# Interface substitutions in an antibody Fv designed against an Elusimicrobiota peptidase-domain protein

The target was a peptidase S24/S26A/S26B/S26C domain-containing protein from unclassified Elusimicrobiota, possibly represented here by a single domain. The site consisted mainly of β-strands and adjoining loops, with a helical position at its edge.

Target sequence: MKSGVEAFRLEGASMFPVFKPGGVVFVLSCSPHTSAFSLSAGDCAVYEFEGRTLLHRVVKAGAAGACFSDDAGRIKPHYVPWSAVRGKVVSRNPFAGGLAGFVYSRGRSLVFPLLNFLGLLPVQ

Starting Fv: VH: EVQLVESGGGVVQPGRSLRLSCAASEFTFSKHQMHWVRQAPGKGLEWVALIWYDGKDKYYADSVKGRFTISRDNSKNTLYLQMNSLRAEDTAVYYCARDKYDPTSPDFVMDVWGQGTTVTVSS VL: EIVMTQSPAFMSATPGDKVNISCKASQDVRDFLNWYQQKPGEAAIFIIQEATILNPGISPRFSGSGYGTDFTLTINNIESEDAAYYFCLQTDKVPFTFGGGTKVEIK

Predicted complex (target, then binder):
């Protein structure tokens, strides 16, 4: 497999704090001559959806695409075909992918409201 | 009620072509992925093809890849299967099937099936 | 391609019996496993998705279990209308593949 690396500037806070607004993320894409992405639950990807370029987390990967959701819970989960995926996010942040990312994303809904109430989160 | 009605089956010689149609009614056709499934006489079910709701992504069983083309016309609520270079082993009842609409799930579930149309390939 | 092996190929049951049908995948398919019922001369109908989730229109006598490679369809308190072929289908990888089917007769 031949893959390229592409950089994207993130707008908005839908993936805060793992990806900060205004930050740059790097995406590993497949060459047009190779097979489908190796994305699993917890990974993040950049993809095209309804005319927009989005970065969100894989909830569950299937045979022909994946269901994506944002960590902030601001966008309804949605199913995206593999042909619309630009690439897999690569990051040194351990919560940007894999099992750690999956566990973090699931646990975030229990913890973030408490942290916000206590004033421990950045205002966006 | 939701209906799928297949047509276009018949008896043809090996090497010839047929085009199957599936007319959909009583649901929003353009929201659903669609499948073709076939069943040879006295045999089990074989998945044949899948098309995405917008017609852009298509998948095939290895046994038909390169010979069959799935397509759809959302303005006519119709699913098609173009079958070229037909072989004796393509003899079967061909069903169209609707995939369950669920934009939050990557699973595929054939929740409504048509009655089928029979294709016989023989000399 | 993932081979789905059903057993038994055929069984005969008495009304009121509990029936188990096995489906084994040649590779891990996680929970991407459907069950379908097909009566002779008819199209199939959908019974279970994601190995365990019952179609709301189907009798709660039907249930499914399993994950990965080993799956079971269970019919509790079997009735005469349950006489049919039963097929599992994996949808984890293209091409999607059916099991060979299990014919259930009611005495």
């Amino acid at each position: 497999m031949k893959s390229g690396v592409e950089a994207f500037r993130l707008e908005g806070a839908s993936m805060f704090p793992v990806f900060k607004p205004g930050g740059v993320v790097f995406v590993l894409s497949c060459s047009p001559h190779t097979s489908a992405f190796s994305l699993s639950a917890g990974d993040c990807a950049v993809y095209e959806f309804e005319g927009r370029t989005l970065l969100h987390r894989v909830v569950k990967a299937g045979a022909a695409g994946a269901c994506f959701s944002d960590d902030a819970g601001r966008i309804k989960p949605h199913y995206v075909p593999w042909s619309a995926v630009r690439g897999k996010v690569v990051s040194r942040n351990p919560f940007a992918g894999g099992l750690a990312g999956f566990v973090y994303s699931r646990g975030r809904s229990l913890v973030f409201p408490l942290l916000n109430f206590l004033g421990l989160l950045p205002v966006q | 009620e939701v209906q799928l009605v297949e047509s276009g089956g018949g008896v043809v010689q090996p090497g010839r072509s047929l085009r199957l149609s599936c007319a959909a009614s009583e649901f929003t056709f353009s929201k659903h992925q669609m499948h073709w499934v076939r069943q040879a006489p006295g045999k089990g079910l074989e998945w044949v093809a899948l098309i995405w709701y917008d017609g852009k992504d298509k998948y095939y069983a290895d046994s038909v890849k390169g010979r069959f083309t799935i397509s759809r016309d959302n303005s006519k609520n119709t699913l098609y299967l173009q079958m070229n270079s037909l072989r004796a082993e393509d003899t079967a009842v061909y069903y169209c099937a609707r995939d369950k609409y669920d934009p939050t799930s990557p699973d595929f579930v054939m929740d409504v099936w048509g009655q089928g149309t029979t294709v016989t390939v023989s000399s | 391609e993932i081979v789905m092996t059903q057993s038994p190929a055929f069984m005969s049951a008495t009304p009121g019996d509990k029936v188990n049908i096995s489906c084994k995948a040649s590779q891990d398919v996680r929970d991407f496993l459907n069950w379908y019922q097909q009566k002779p001369g008819e199209a199939a109908i959908f019974i279970i998705q994601e190995a365990t989730i019952l179609n709301p229109g189907i009798s709660p006598r039907f249930s499914g279990s399993g994950y990965g490679t080993d799956f079971t369809l269970t019919i509790n308190n079997i009735e005469s209308e349950d006489a049919a072929y039963y097929f599992c289908l994996q949808t984890d990888k293209v091409p999607f593949t059916f099991g060979g089917g299990t014919k259930v007769e009611i005495k």

All structures and binding effects were computational predictions, not measurements. Residues are numbered sequentially along each chain rather than by an antibody scheme. Binder residues carry the prefix VH or VL, and unprefixed residues belong to the target. Each design was built on and compared with the best one so far, termed the parent sequence.

## Contacts around the target's Lys60–Ala64 segment

The first design combined VL Asp92 to Ser with VL Val94 to Phe in CDR-L3. Both original residues grazed Ala63, and the aspartate also brushed Gly62. The pair was predicted to improve binding and was carried forward. VL Phe94 lay against Ala63 and Ala64, while VL Ser92 stayed peripheral. Tyr79 lost its contact with VH Phe108 and its hydrogen bond to the VH Pro106 backbone. Covering the alanine methyl groups with an aromatic ring plausibly helped, although neither substitution was tested alone.

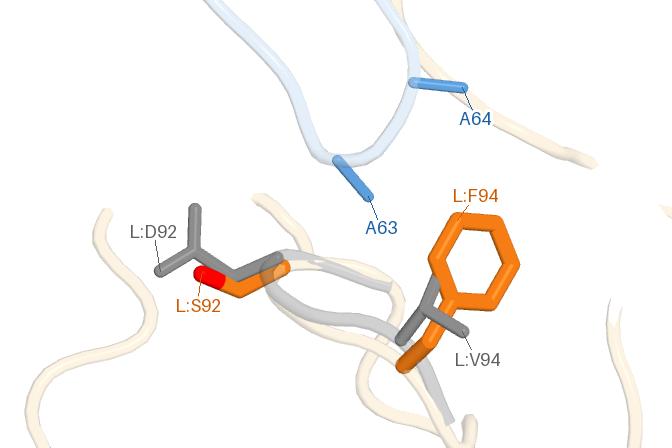
VL Val94 to Phe and VL Asp92 to Ser beside Ala63 and Ala64, with old side chains in gray, new ones in orange and target residues in blue. Dashes in these pictures mark polar contacts in a single prediction; a bond that most other predictions lack is treated as absent in the text.

VH Tyr59 to Arg was next paired with VL Asp31 to Asn. The tyrosine rested on Ala64, and the aspartate formed a salt bridge with Lys60. This design was predicted to impair binding severely, and no reliable complex was obtained. Removing a negative charge beside the lysine, replacing an aromatic contact with a cation, or both could have been responsible.

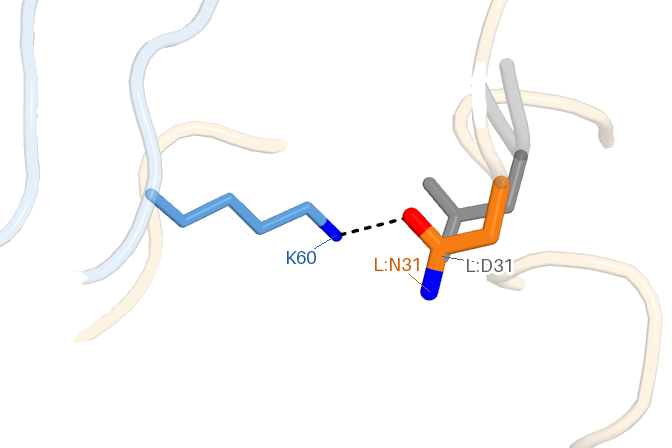
VL Asp31 to Asn, shown with target Lys60.

VH Leu50 to Phe altered a CDR-H2 residue that had no persistent contact with the target. The substitution was predicted to impair binding. The phenylalanine did not engage the target either, and VH Phe108 regained its contact with Tyr79, so the contacts did not explain the loss.

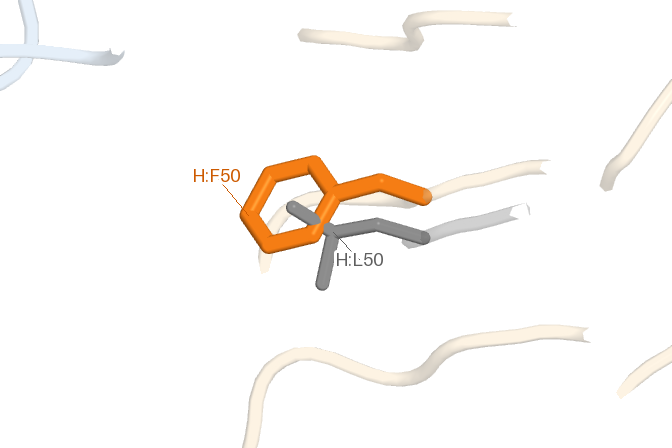
VH Leu50 to Phe, with no target residue near enough to be drawn.

## CDR-H3 and the surface around Tyr79

VH Pro106, which lay across Lys60, Ala61, Gly62 and Tyr79, was changed to Val. Predicted binding was essentially unchanged, and the proline was retained. Valine gave up Ala61 but reached Ala66 and Cys67, suggesting that another compact, nonpolar side chain could fill this space about equally well.

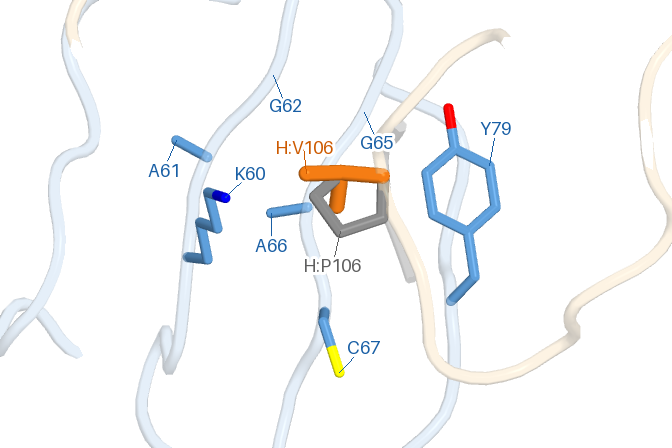
VH Pro106 to Val among target residues including Lys60, Gly62, Cys67 and Tyr79.

Another design combined VH Pro106 to Thr with VL Phe32 to Gln. Like the proline, this CDR-L1 phenylalanine leaned on Lys60 and Gly62. A large impairment of binding was predicted, and the Fv could not be placed with confidence. Both replacements put polar groups where nonpolar side chains had covered the target, a possible cause, though their separate effects were unresolved.

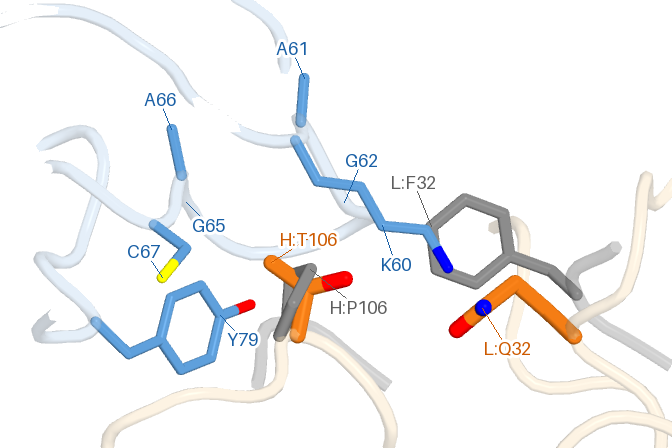
VH Pro106 to Thr and VL Phe32 to Gln, with target Lys60–Gly62, Gly65–Cys67 and Tyr79.

VH Leu50 to Phe was then combined with VH Phe108 to Asn. In the parent sequence, the leucine made no lasting target contact and VH Phe108 sat against Ala64. The combination was predicted to improve binding, and both substitutions were kept. VH Phe50 now covered Ala64, while VH Asn108 only skimmed Ala64 and Tyr79. VH Trp52 gained Val80, and VH Pro106 gained Cys67 and recovered its backbone hydrogen bond to Tyr79, whereas VH Pro103 lost its main-chain bond to that residue. Because VH Phe50 alone had been unfavorable, the smaller VH Asn108 probably made room for the new ring to reach Ala64.

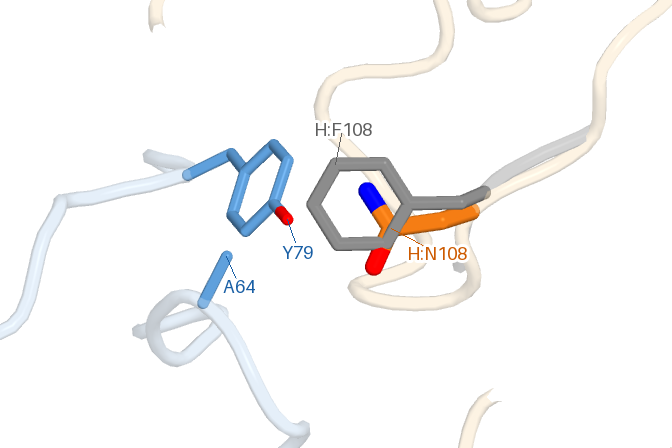
VH Phe108 to Asn, shown with target Ala64 and Tyr79.

## CDR-L3 beside Ala63

VL Ser92 to Asp and VL Lys93 to Glu were introduced at positions that only brushed Ala63. No appreciable change in binding was predicted, and the parent sequence stood. Both acidic residues remained marginal to Ala63, suggesting that charge mattered little along this edge.

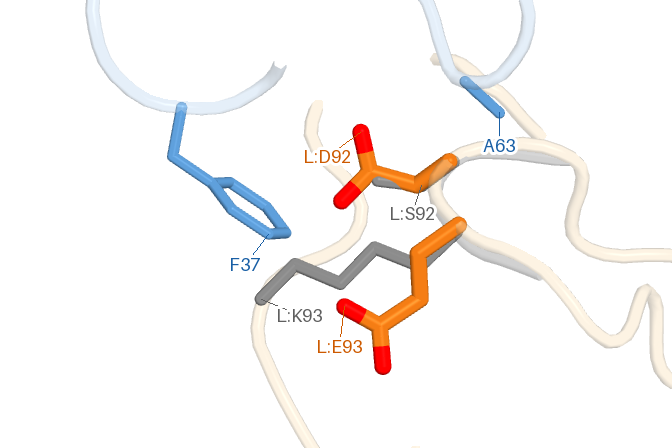
VL Ser92 to Asp and VL Lys93 to Glu, with target Phe37 and Ala63.

VL Lys93 to Met, made alone, removed the charge from the same residue at the fringe of Ala63. It left predicted binding about level and was not adopted. Methionine made the same glancing contact, consistent with a side chain that contributed little to the interface.

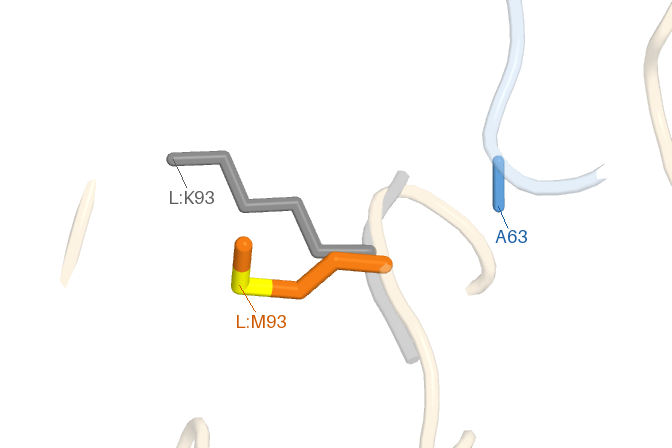
VL Lys93 to Met beside target Ala63.

VL Thr91, also in light contact with Ala63, was changed to Ile. This was predicted to impair binding. Isoleucine touched Ala63 just as lightly, and the main-chain hydrogen bond between VH Pro103 and Tyr79 returned. These contacts offered no clear explanation, though the larger, nonpolar side chain may have fitted poorly within the Fv.

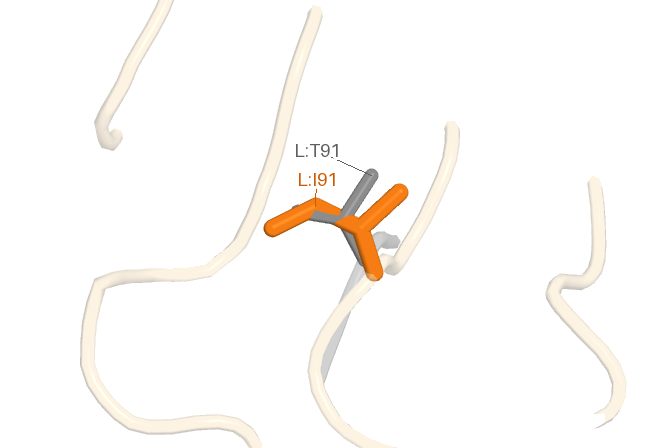
VL Thr91 to Ile, with no target residue within drawing distance.

## The Pro77–Ser83 stretch and the Ala61 backbone

VH Asp57 to Glu was combined with VH Pro103 to Ile. The aspartate was hydrogen-bonded to Ser83, and the proline lay loosely against Cys67, Pro77, His78 and Tyr79. The design was predicted to impair binding. VH Glu57 bonded to both the side chain and backbone of Ser83, and VH Ile103 formed a main-chain bond with Tyr79. However, VH Trp52 lost Val80 and VH Pro106 lost its bond to Tyr79, so the new hydrogen bonds may have come at the expense of the surrounding fit.

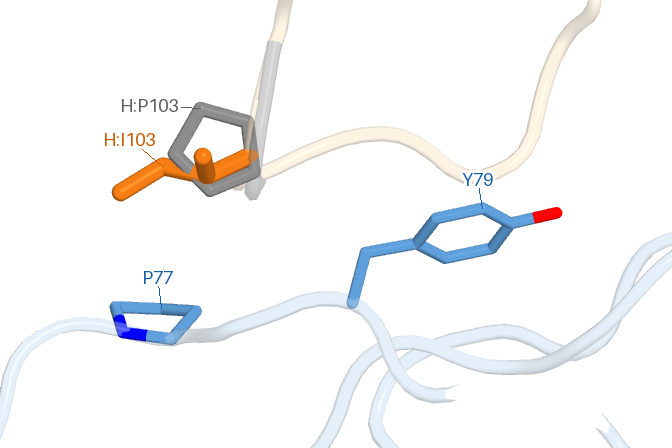
VH Pro103 to Ile, shown with target Pro77 and Tyr79.

VH Gln33 to Asn and VH Pro103 to Val changed a CDR-H1 residue that grazed Tyr79 together with the same loosely engaged proline. Binding was predicted to stay about the same, and neither substitution was kept. Both new residues preserved the light contacts of the old ones. The VH Pro106 backbone bond to Tyr79 disappeared, suggesting that it was not decisive by itself.

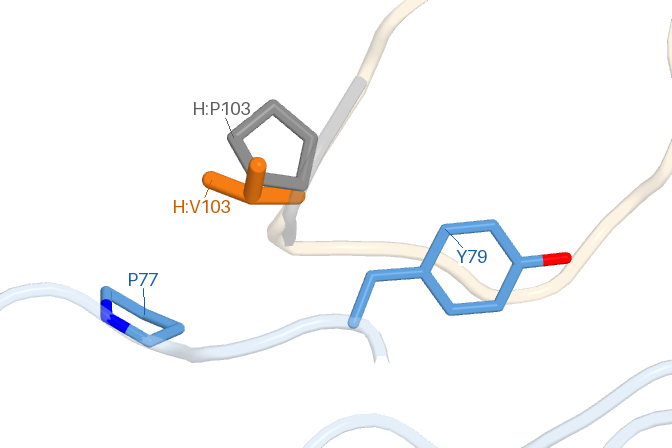
VH Pro103 to Val beside target Pro77 and Tyr79.

In CDR-L1, VL Arg30 to Leu replaced a residue that donated a hydrogen bond to the Ala61 backbone. Impaired binding was predicted. Leucine made no sustained contact with the target, presumably because it lacked both the reach and the donor groups of arginine.

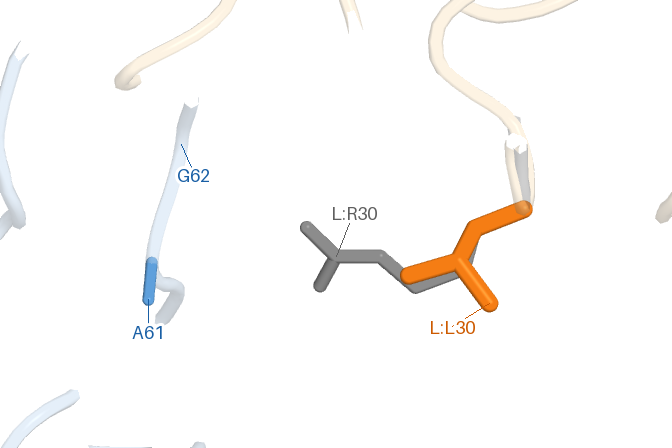
VL Arg30 to Leu, with target Ala61 and Gly62.

VH Asp99 to Arg reversed the charge of a CDR-H3 residue that had no stable target contact. The substitution was predicted to improve binding and entered the parent sequence. VH Arg99 lay against Tyr79, VH Gln33 closed onto the same tyrosine, and VH Asn108 formed a hydrogen bond to it. The long arginine side chain, whose flat guanidinium group suits aromatic neighbors, probably helped enclose the ring. No salt bridge from it to the target appeared, so reach may have mattered more than charge.

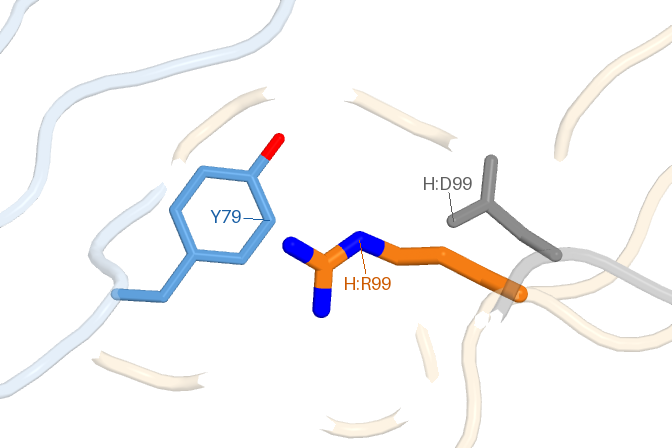
VH Asp99 to Arg beside target Tyr79.

## CDR-H2 and the neighboring CDR3 loops

VH Tyr59 to Leu was paired with VH Pro106 to Phe. By this stage the tyrosine only grazed Ala64, whereas the proline contacted Lys60, Ala61, Gly62, Cys67 and Tyr79 and bonded to Tyr79 through its backbone. The pair was predicted to impair binding greatly, leaving no dependable bound arrangement. A phenyl ring may have been too large for a space that accepted proline or valine, but a role for VH Tyr59 could not be excluded.

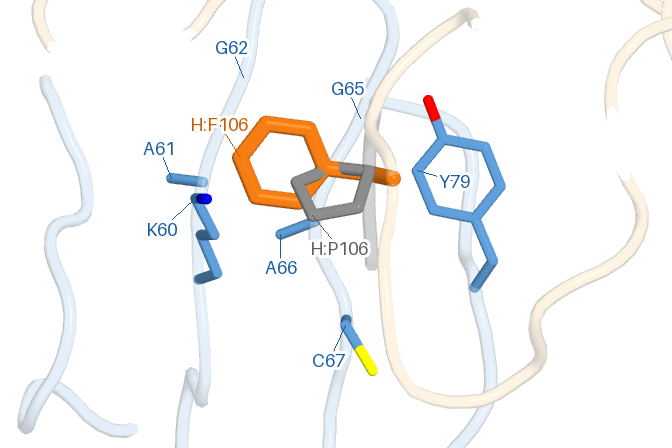
VH Pro106 to Phe among target residues including Lys60, Ala61, Cys67 and Tyr79.

VH Asp57 to Ile and VH Pro103 to Leu replaced the hydrogen-bonding partner of Ser83 and the proline that skirted Cys67 and Pro77–Tyr79. Together they were predicted to impair binding. VH Ile57 settled against Pro81 and VH Leu103 against Pro77. These nonpolar contacts apparently did not compensate for the lost bond to Ser83, although either substitution could have contributed.

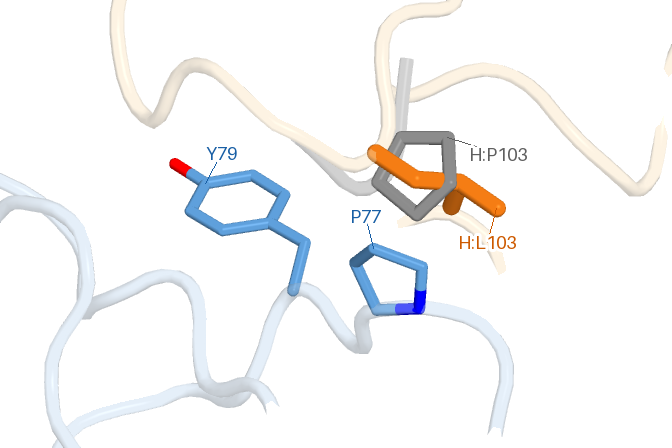
VH Pro103 to Leu, with target Pro77 and Tyr79.

VL Thr91 to Ser and VL Ser92 to Arg altered residues at the margin of Ala63. The predicted effect was neutral, and the parent sequence was retained. Both contacts stayed slight. Set beside the isoleucine result, this suggested that VL position 91 preferred a small hydroxyl-bearing residue, while VL position 92 accepted varied sizes and charges.

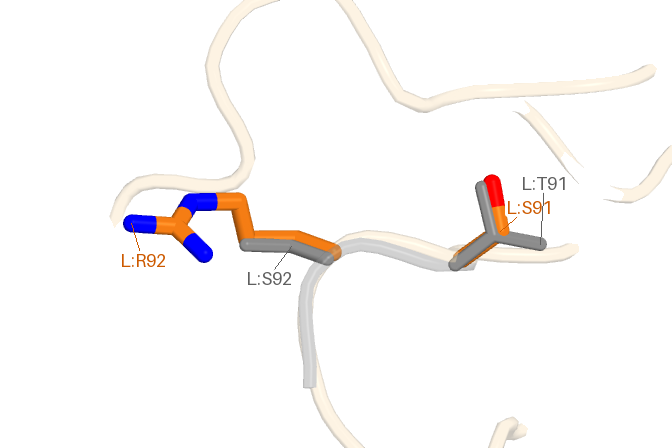
VL Thr91 to Ser and VL Ser92 to Arg, with no target residue close enough to be shown.

VH Asp57 to Phe changed the partner of Ser83 on its own. It was predicted to impair binding severely. The ring lay against Pro81 and Ser83, but the hydrogen bond was gone, VH Gln33 lost its packing with Tyr79, and VH Phe50 lost its packing with Ala64. Added bulk here probably shifted the heavy chain on the target. A preference for a short polar residue would also fit the glutamate and isoleucine designs.

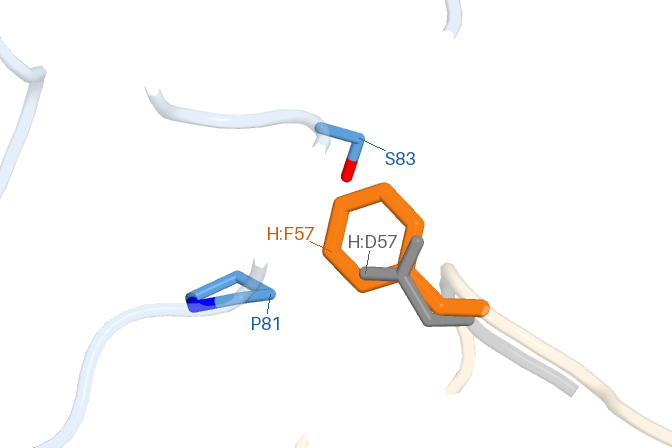
VH Asp57 to Phe beside target Pro81 and Ser83.

## The assembled interface

The best design carried VH Leu50 to Phe, VH Asp99 to Arg, VH Phe108 to Asn, VL Asp92 to Ser and VL Val94 to Phe. It was predicted to bind far better than the starting Fv, and its interface was modelled with confidence.

Final Fv: VH: EVQLVESGGGVVQPGRSLRLSCAASEFTFSKHQMHWVRQAPGKGLEWVAFIWYDGKDKYYADSVKGRFTISRDNSKNTLYLQMNSLRAEDTAVYYCARRKYDPTSPDNVMDVWGQGTTVTVSS VL: EIVMTQSPAFMSATPGDKVNISCKASQDVRDFLNWYQQKPGEAAIFIIQEATILNPGISPRFSGSGYGTDFTLTINNIESEDAAYYFCLQTSKFPFTFGGGTKVEIK

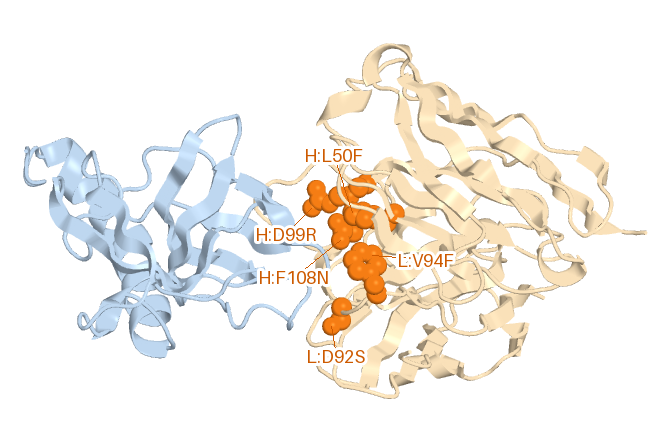
The final complex, with the target in pale blue, the binder in pale orange and side chains that differ from the start as orange spheres.

The predictions favored aromatic cover over the target's Ala63 and Ala64, supplied by VL Phe94, VL Phe96, VH Phe50 and VH Trp52, the last extending across Tyr79, Val80 and Pro81. VH Phe50 was favorable only alongside the smaller VH Asn108. Tyr79 was best surrounded by VH Arg99, VH Gln33 and VH Asn108, with a compact nonpolar residue, proline or valine, at VH position 106 and with VH Thr104 resting on nearby Pro77.

Around this core, the favored design held Lys60 with the carboxylates of VL Asp31 and VL Glu50 and the ring of VL Phe32. The predictions also preferred a long hydrogen-bond donor, VL Arg30, for the Ala61 backbone and the short VH Asp57 for Ser83, while VL positions 92 and 93 were permissive. They argued against larger residues at VH position 57 and VL position 91. Less certainly, because the substitutions came in pairs, they disfavored polar or bulky residues at VH position 106 and the loss of VH Tyr59, VL Asp31 or VL Phe32. Extra local contacts that came with a looser fit around Ala64, Tyr79 and Val80 were a poor trade at VH position 57.